The target was riboflavin synthase.

Target sequence: MFTGIIEELGEVLAVEILSDAARFTIRGPVVTADATHGASIAVNGVCLTVTDPTGADTLAEGRFTADVMAESLSRSSLGDLAPGDRVNLERPMSAAGRFGGHIVQGHVDGTGTVLARSPSEHWEVVSIGLPARLARYVVEKGSITVDGISLTVASVSDAAAAGESAFTVSLIPATLAQTTLGIKRPGARVNLEVDVIAKYTERLLAGPARIADPEGAAPEGSDPEGSDPEGAALAAASAGAAR

Starting nanobody, numbered sequentially along the chain: QVQLVESGGGLVQAGDSLRLSCAASGRTSQVFVMAWFRQAPGKEREFVAAINRLLGDTYYADSVRGRFTISKDNAKNTVNLRMNSLKSEDTAIYYCAASERLNIPYLDEPEEYNYWGQGTQVTVSS

Structure prediction before any mutation:
Amino acid sequence: MFTGIIEELGEVLAVEILSDAARFTIRGPVVTADATHGASIAVNGVCLTVTDPTGADTLAEGRFTADVMAESLSRSSLGDLAPGDRVNLERPMSAAGRFGGHIVQGHVDGTGTVLARSPSEHWEVVSIGLPARLARYVVEKGSITVDGISLTVASVSDAAAAGESAFTVSLIPATLAQTTLGIKRPGARVNLEVDVIAKYTERLLAGPARIADPEGAAPEGSDPEGSDPEGAALAAASAGAAR
Amino acid sequence: QVQLVESGGGLVQAGDSLRLSCAASGRTSQVFVMAWFRQAPGKEREFVAAINRLLGDTYYADSVRGRFTISKDNAKNTVNLRMNSLKSEDTAIYYCAASERLNIPYLDEPEEYNYWGQGTQVTVSS
Repeated sequence: MFTGIIEELGEVLAVEILSDAARFTIRGPVVTADATHGASIAVNGVCLTVTDPTGADTLAEGRFTADVMAESLSRSSLGDLAPGDRVNLERPMSAAGRFGGHIVQGHVDGTGTVLARSPSEHWEVVSIGLPARLARYVVEKGSITVDGISLTVASVSDAAAAGESAFTVSLIPATLAQTTLGIKRPGARVNLEVDVIAKYTERLLAGPARIADPEGAAPEGSDPEGSDPEGAALAAASAGAAR
Repeated sequence: QVQLVESGGGLVQAGDSLRLSCAASGRTSQVFVMAWFRQAPGKEREFVAAINRLLGDTYYADSVRGRFTISKDNAKNTVNLRMNSLKSEDTAIYYCAASERLNIPYLDEPEEYNYWGQGTQVTVSS
């Protein structure tokens, strides 16, 4: 369980192919300070398990490795990462901790694309493309997670492109300085996790219904409107916003 | 560093089949995408096919789709191109290429690839 309050802007040091996974080596001296083999660390909102690649001085050096299965790479923006790229890092919430954001599982619901950025004197508004299958879970003033950042949805619209929804978030200077959303430009992919409460509410209100009706309806089948690895999760709240 | 060595080229008749192989050596754990390009005399190098070694996704130029099949054997660090129903237009030097990027935005652009082989000649007589 995470909060969506980013602790550290880390750096990818290496990406290596394994048989059915990629091994990421990541610099993150803050999040590794108390980490052990088998610990969890969220990387751009994806919950990863710290591995011990034999000869385990990496944690003492402020680095960790994590193996990401091929399916997880296909369903998230982690597949876009290369050495030198920056990543949002968060440790799991302690039992004595506070929710500075909202409940974040670290299970990405899908990916979005940064569509536009509109800087102003005190904040920056970022517009993000939203897969149609996730739009029903995203509401104005609701919580959403973008690259692991808990943000408040400022607005929602269907006007970004034909058949594509979008939402906006307002980013304060701290979020811009300390996270990937200060770096990513229009065209960049971001991981999305919707507020898990919205998914539970939908499931519980639907009752014991069958998974899908065939065709005729906009099929929520395996292929949304054609872009992202879909695979899965979007949530919002503003990181570092007054709460 | 990564070295790429192509093999399997030769002279064949139109309608025949050939299988090209590309063996990678060196730091192959950094190689995620492997591809075939070809260059006919007097022409620019053109994309033929690519495969993602981890994800398994395959990509083909329109001119070869349905006739050529790219495959991988990660245990041997090889990528193969089976070329069926060969035409005289397929006559070219075939180059193996490799990228360290897991996700490449423009698979058909030569500048997206970090490593290149020496090439193998394929000649299709009519």

All structures and binding outcomes described here were computed, and none was measured in an assay.

The binder mutant Val31Ala+Leu55Val was classified, by prediction, as strongly affinity-reducing relative to the starting design, which remained the running best. Val31 in CDR1 had grazed target Ile17, and Leu55 in CDR2 had rested against target Ala70 in a helix. Both mutations removed hydrophobic bulk, but the variant could not be placed reliably on the target, and neither could be singled out.

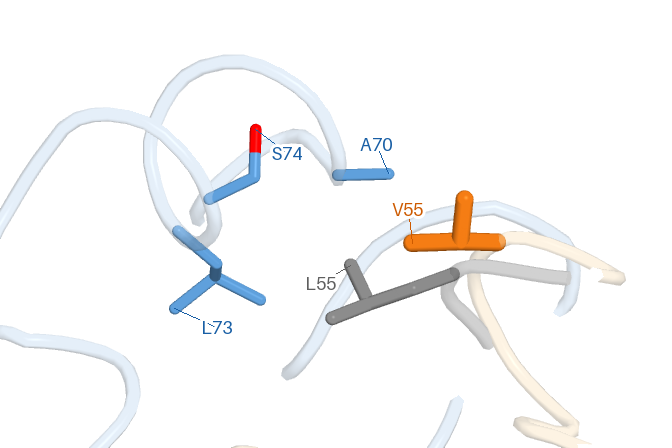
Leu55Val near target Ala70, Leu73 and Ser74, with the old side chain gray, the new one orange and target residues blue. Only one of the repeated predictions is pictured each time, with dashes for its possible hydrogen bonds; the description keeps to bonds found in a majority of the models.

The Thr28Val+Leu54Met variant was compared with the running best, and its predicted binding was judged far worse. Binder Thr28 had only brushed target Ile17, whereas Leu54 had nestled among target Ile17, Asp20, Ala21, Ala22 and Ala70. No dependable complex emerged. A longer, more flexible methionine may have fitted this site poorly, although Thr28Val could have contributed.

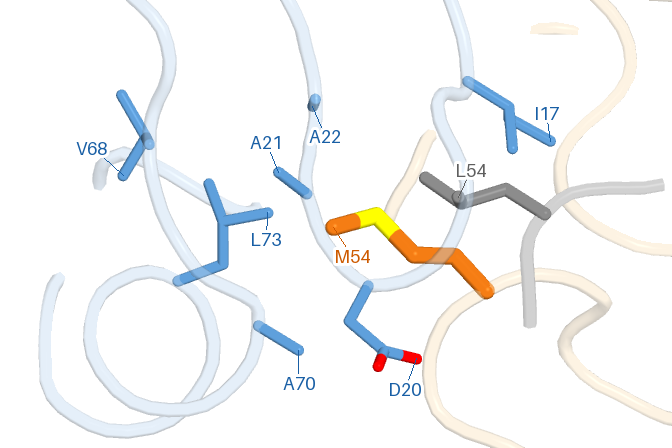
Leu54Met among target Ile17, Asp20, Ala21, Ala22 and Ala70.

With Ser29Asn+Leu54Phe, predicted affinity diminished sharply versus the running best. Binder Ser29 in CDR1 had formed a backbone-to-backbone hydrogen bond with target Ile17. Asparagine could in principle have kept that bond, while a phenyl ring might have crowded the site of Leu54. With the binding mode unresolved, either mutation could have been responsible.

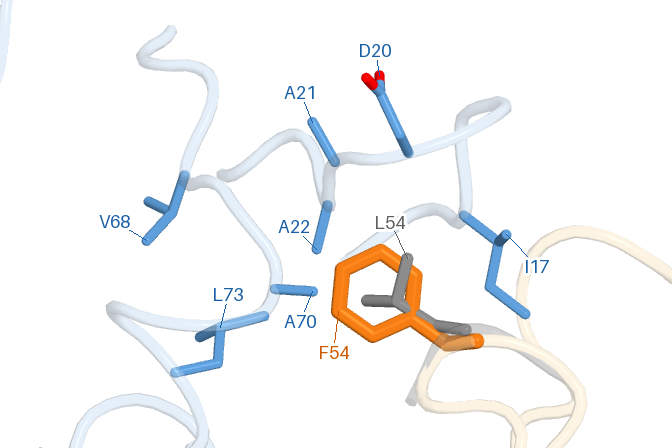
Leu54Phe among target Ile17, Asp20, Ala21, Ala22 and Ala70.

Phe32Ala+Leu102Phe pushed predicted binding steeply downward, leaving no credible docked structure. Binder Phe32 in CDR1 had covered target strand residues Val15, Glu16, Ile17 and Ala22, a surface too broad for alanine's methyl group. Leu102 in CDR3 had lain against target Leu73 and Gly79. Losing the ring at 32 was a plausible cause, though it was not tested alone.

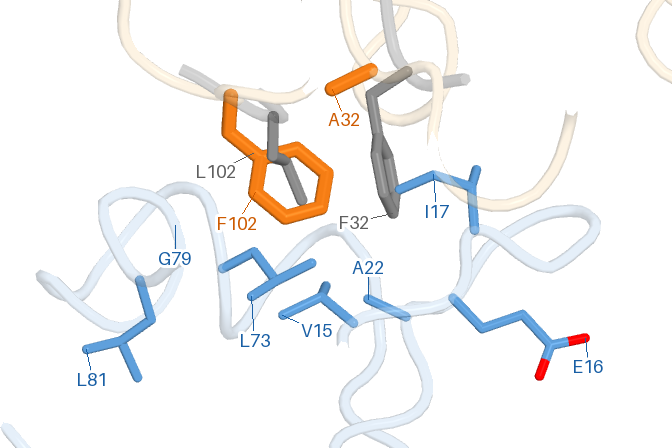
Phe32Ala and Leu102Phe with target Val15, Glu16, Ile17, Ala22, Leu73 and Gly79.

The mutant Thr28Ile+Ser29Gly was classed as strongly affinity-reducing in the prediction, and its placement was uncertain. Both binder positions had bordered target Ile17, Thr28 loosely and Ser29 through its backbone hydrogen bond. Glycine may have loosened the loop presenting that bond, or a larger nonpolar residue may have been unsuitable at 28.

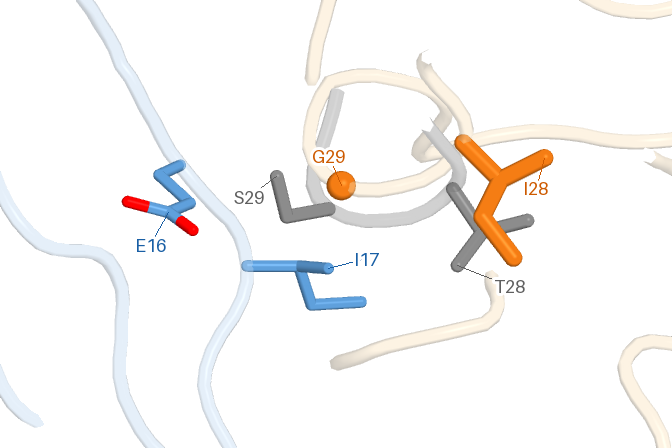
Thr28Ile and Ser29Gly beside target Glu16 and Ile17.

When Ser99Gly+Leu102Phe was set against the running best, its predicted binding was judged better, and both mutations were carried forward. Binder position 99 in CDR3 made no consistent target contact before or after. Phe102 met target Leu73 and Gly79 as leucine had, and a broad ring plausibly suited the flat surface left by glycine.

Elsewhere, binder Arg101 gained a hydrogen bond to the target Asp80 backbone and contact with Ala82. Binder Ser29 gained contact with target Glu16, while binder Leu54 lost target Ala22. Glycine may have let CDR3 resettle, but the credit could not be divided. Since Phe102 was accommodated here, Phe32Ala became the likelier cause of the earlier loss.

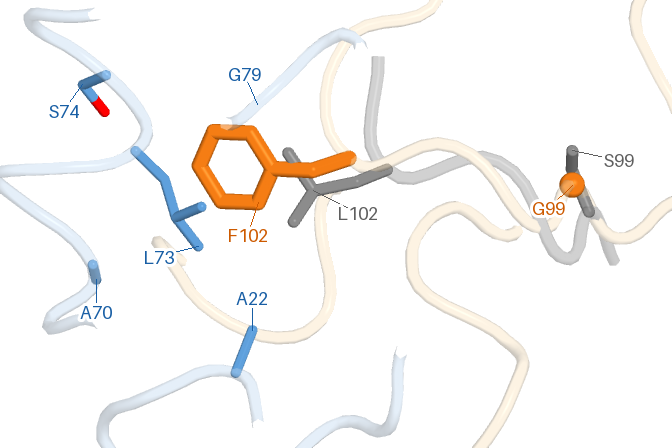
Ser99Gly and Leu102Phe with target Ala22, Ala70, Leu73, Ser74 and Gly79.

With Leu55Lys+Glu100Leu, predicted affinity improved over the running best, and both mutations were retained. Binder Lys55 gave up leucine's packing against target Ala70 and merely skimmed target Ser74. In CDR3, Glu100 had lacked a stable contact, whereas Leu100 lightly touched target Leu81 and Ala82. Removing a negative charge beside those nonpolar residues may have helped, but such faint contacts explained little.

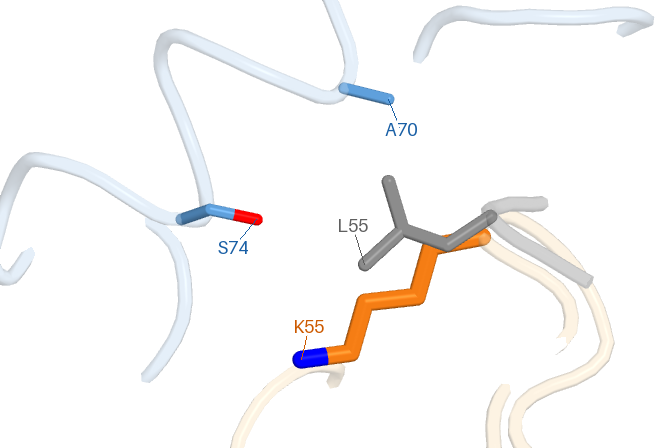
Leu55Lys near target Ala70 and Ser74.

Phe32His+Asn103Ser drove predicted binding far downward, and no trustworthy complex was obtained. Histidine offered a smaller, more polar ring to the target strand that Phe32 had covered. Binder Asn103 in CDR3 had lain against target Gly79 and Asp80, hydrogen bonding to Asp80 and, backbone to backbone, to Gly79. The shorter serine may not have reached Asp80, so two well-connected positions were disturbed together.

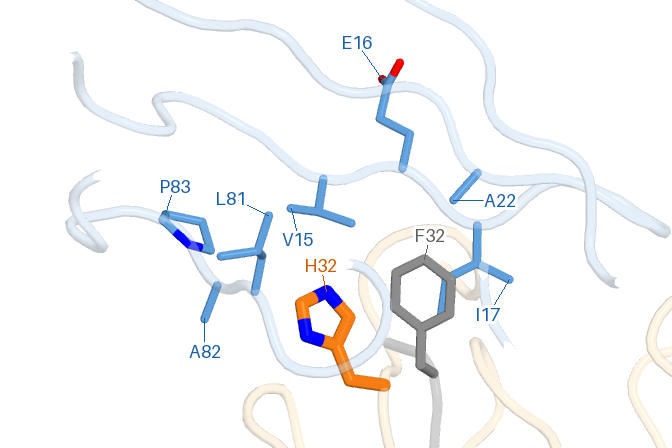
Phe32His near target Val15, Glu16, Ile17 and Ala22.

The mutant Lys55Tyr+Arg101Lys was classified as strongly affinity-reducing by prediction. Binder Lys55 had scarcely reached target Ser74. Arg101, by contrast, had hydrogen bonded to the target Asp80 backbone, leaned on Ala82 and formed a salt bridge with Asp85. Lysine kept the charge but lacked the flat guanidinium group that can serve several partners at once. Without a reliable structure, crowding by Tyr55 was also possible.

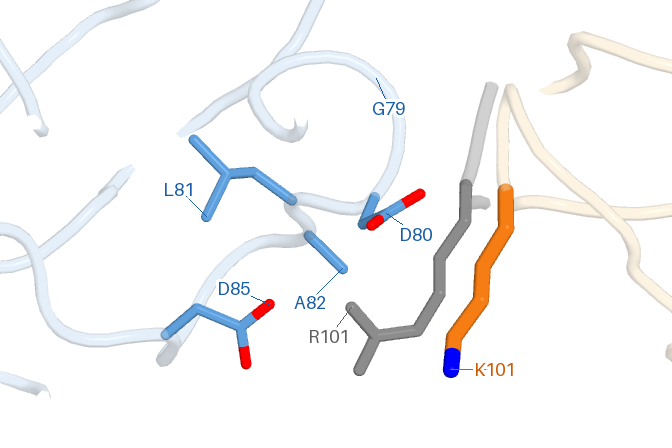
Arg101Lys near target Asp80, Ala82 and Asp85.

The single-mutation Lys55Val variant was compared with the running best. Its predicted binding was judged better, and it became the new running best. A glancing contact with target Ser74 gave way to one with target Ala70. A compact nonpolar side chain probably suited this helix edge better than a long, charged one. Valine had also appeared here in the first variant, which suggested that Val31Ala or the different CDR3 lay behind that loss.

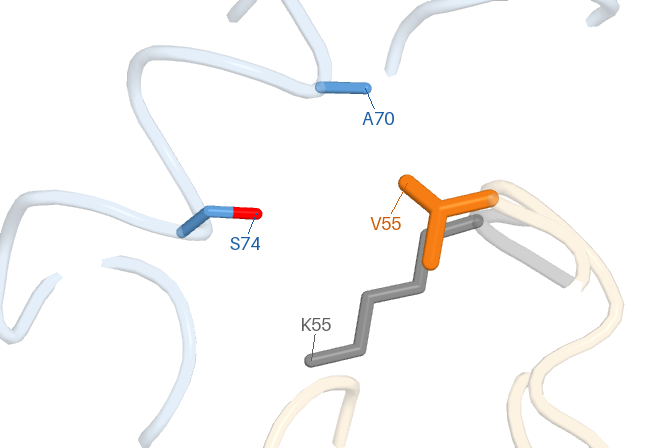
Lys55Val near target Ala70 and Ser74.

With Ile104Leu+Tyr106His, predicted affinity stayed at about the level of the running best, and the mutations were not adopted. Neither of these binder CDR3 positions engaged the target consistently, before or after, which probably explained the tolerance.

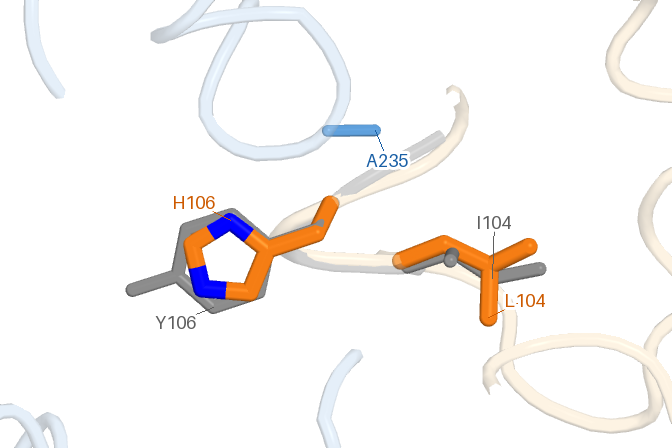
Ile104Leu and Tyr106His near target Ala235, with the old binder laid onto the new pose.

Pro110Glu moved predicted binding in neither direction appreciably and was not kept. This binder CDR3 position had no lasting target contact as either residue, so the added charge and backbone freedom apparently mattered little.

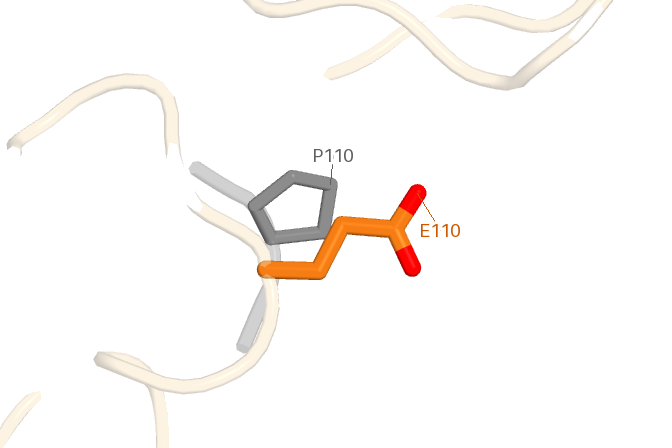
Pro110Glu, with no target residue close enough to be drawn.

The mutant Leu107Pro+Asn114Asp was classed as roughly affinity-neutral in the prediction, leaving the running best unchanged. Both binder positions, late in CDR3, remained without steady target partners. Even a proline and a new negative charge seemed to be accommodated there.

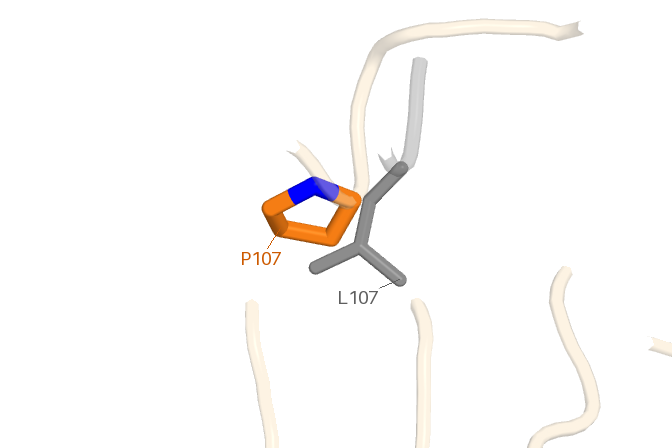
Leu107Pro, with no target residue close enough to be drawn.

The Arg101Tyr+Phe102Ser variant was weighed against the running best, and its predicted binding was judged far worse. In the running best, binder Arg101 retained only its packing against target Ala82. Phe102 spanned target Leu73, Ser74 and Gly79 and shared a backbone hydrogen bond with Gly79. Serine could hardly have replaced that nonpolar surface, and tyrosine removed the neighboring charge, but no convincing complex was available to separate these effects.

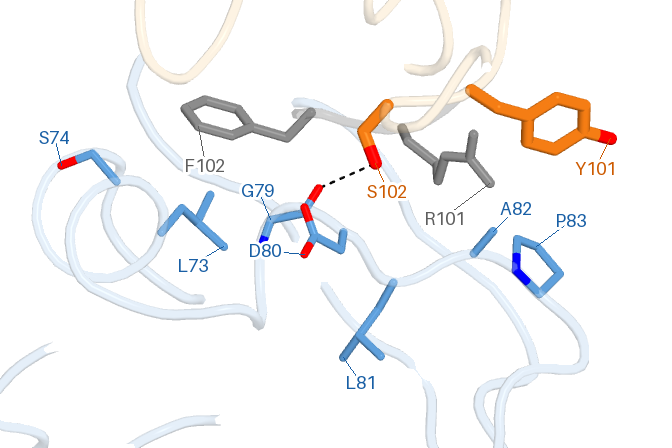
Arg101Tyr and Phe102Ser with target Leu73, Ser74, Gly79, Asp80 and Ala82.

With Arg53Leu+Ile104Leu, predicted affinity diminished versus the running best, which was kept. Binder position 53 in CDR2 grazed target Ile17 as either residue, and position 104 still had no regular partner, so the contacts did not explain the decline. Because Ile104Leu had been tolerated alongside Tyr106His, the loss of Arg53 was the likelier cause.

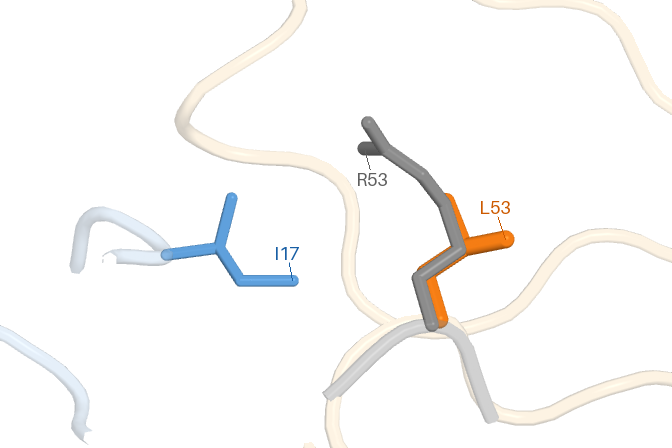
Arg53Leu beside target Ile17.

Thr28Gln+Arg101Asn sent predicted binding sharply downward, with no reliable placement on the target. Binder Thr28 had been at the fringe of target Ile17, and Arg101 had rested on target Ala82. The short, neutral asparagine may have lacked arginine's reach and charge. Every variant altering either position had fared badly, although always with a second mutation present.

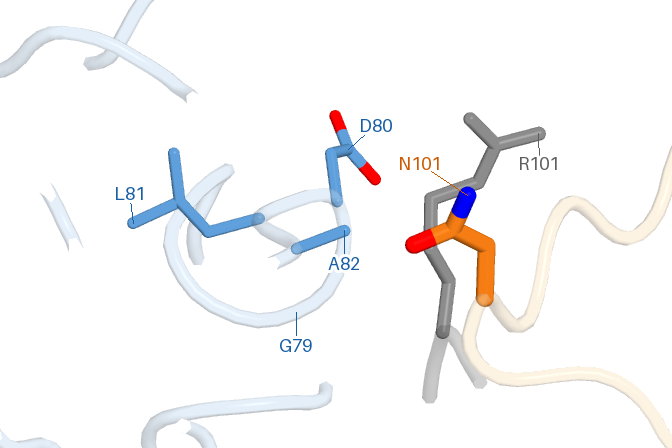
Arg101Asn near target Gly79, Asp80, Leu81 and Ala82, with the variant laid onto the earlier design's pose.

The overall best design carried Leu55Val, Ser99Gly, Glu100Leu and Leu102Phe. It was predicted to bind far better than the starting nanobody, with a confidently modelled interface.

Final sequence: QVQLVESGGGLVQAGDSLRLSCAASGRTSQVFVMAWFRQAPGKEREFVAAINRLVGDTYYADSVRGRFTISKDNAKNTVNLRMNSLKSEDTAIYYCAAGLRFNIPYLDEPEEYNYWGQGTQVTVSS

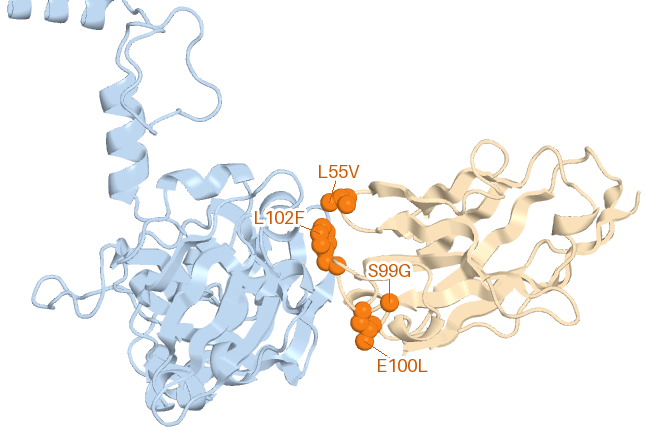
The whole final complex, with the target pale blue, the binder pale orange and side chains that differ from the start shown as orange spheres.

The predictions favored a binder that held two neighboring parts of this target. At target residues 15 to 22, they favored a large nonpolar ring at binder position 32, leucine at 54 bridging to target Ala70, and serine at 29 with its backbone bonded to target Ile17. From target Leu73 to Ala82, they favored arginine at binder position 101, phenylalanine at 102 and asparagine at 103. These combined packing with backbone hydrogen bonds to target Gly79 and a hydrogen bond to target Asp80. Around this core, the preferred binder had a small hydrophobic residue at 55, glycine at 99 and leucine at 100, though only valine's advantage over lysine at 55 was isolated.

On the evidence of paired mutations, the predictions argued against smaller or more polar residues at binder positions 32 and 102, larger ones at 54, and replacement of Thr28, Ser29, Val31, Arg53, Arg101 or Asn103. The mutations tried at binder positions 104, 106, 107, 110 and 114 offered no predicted gain.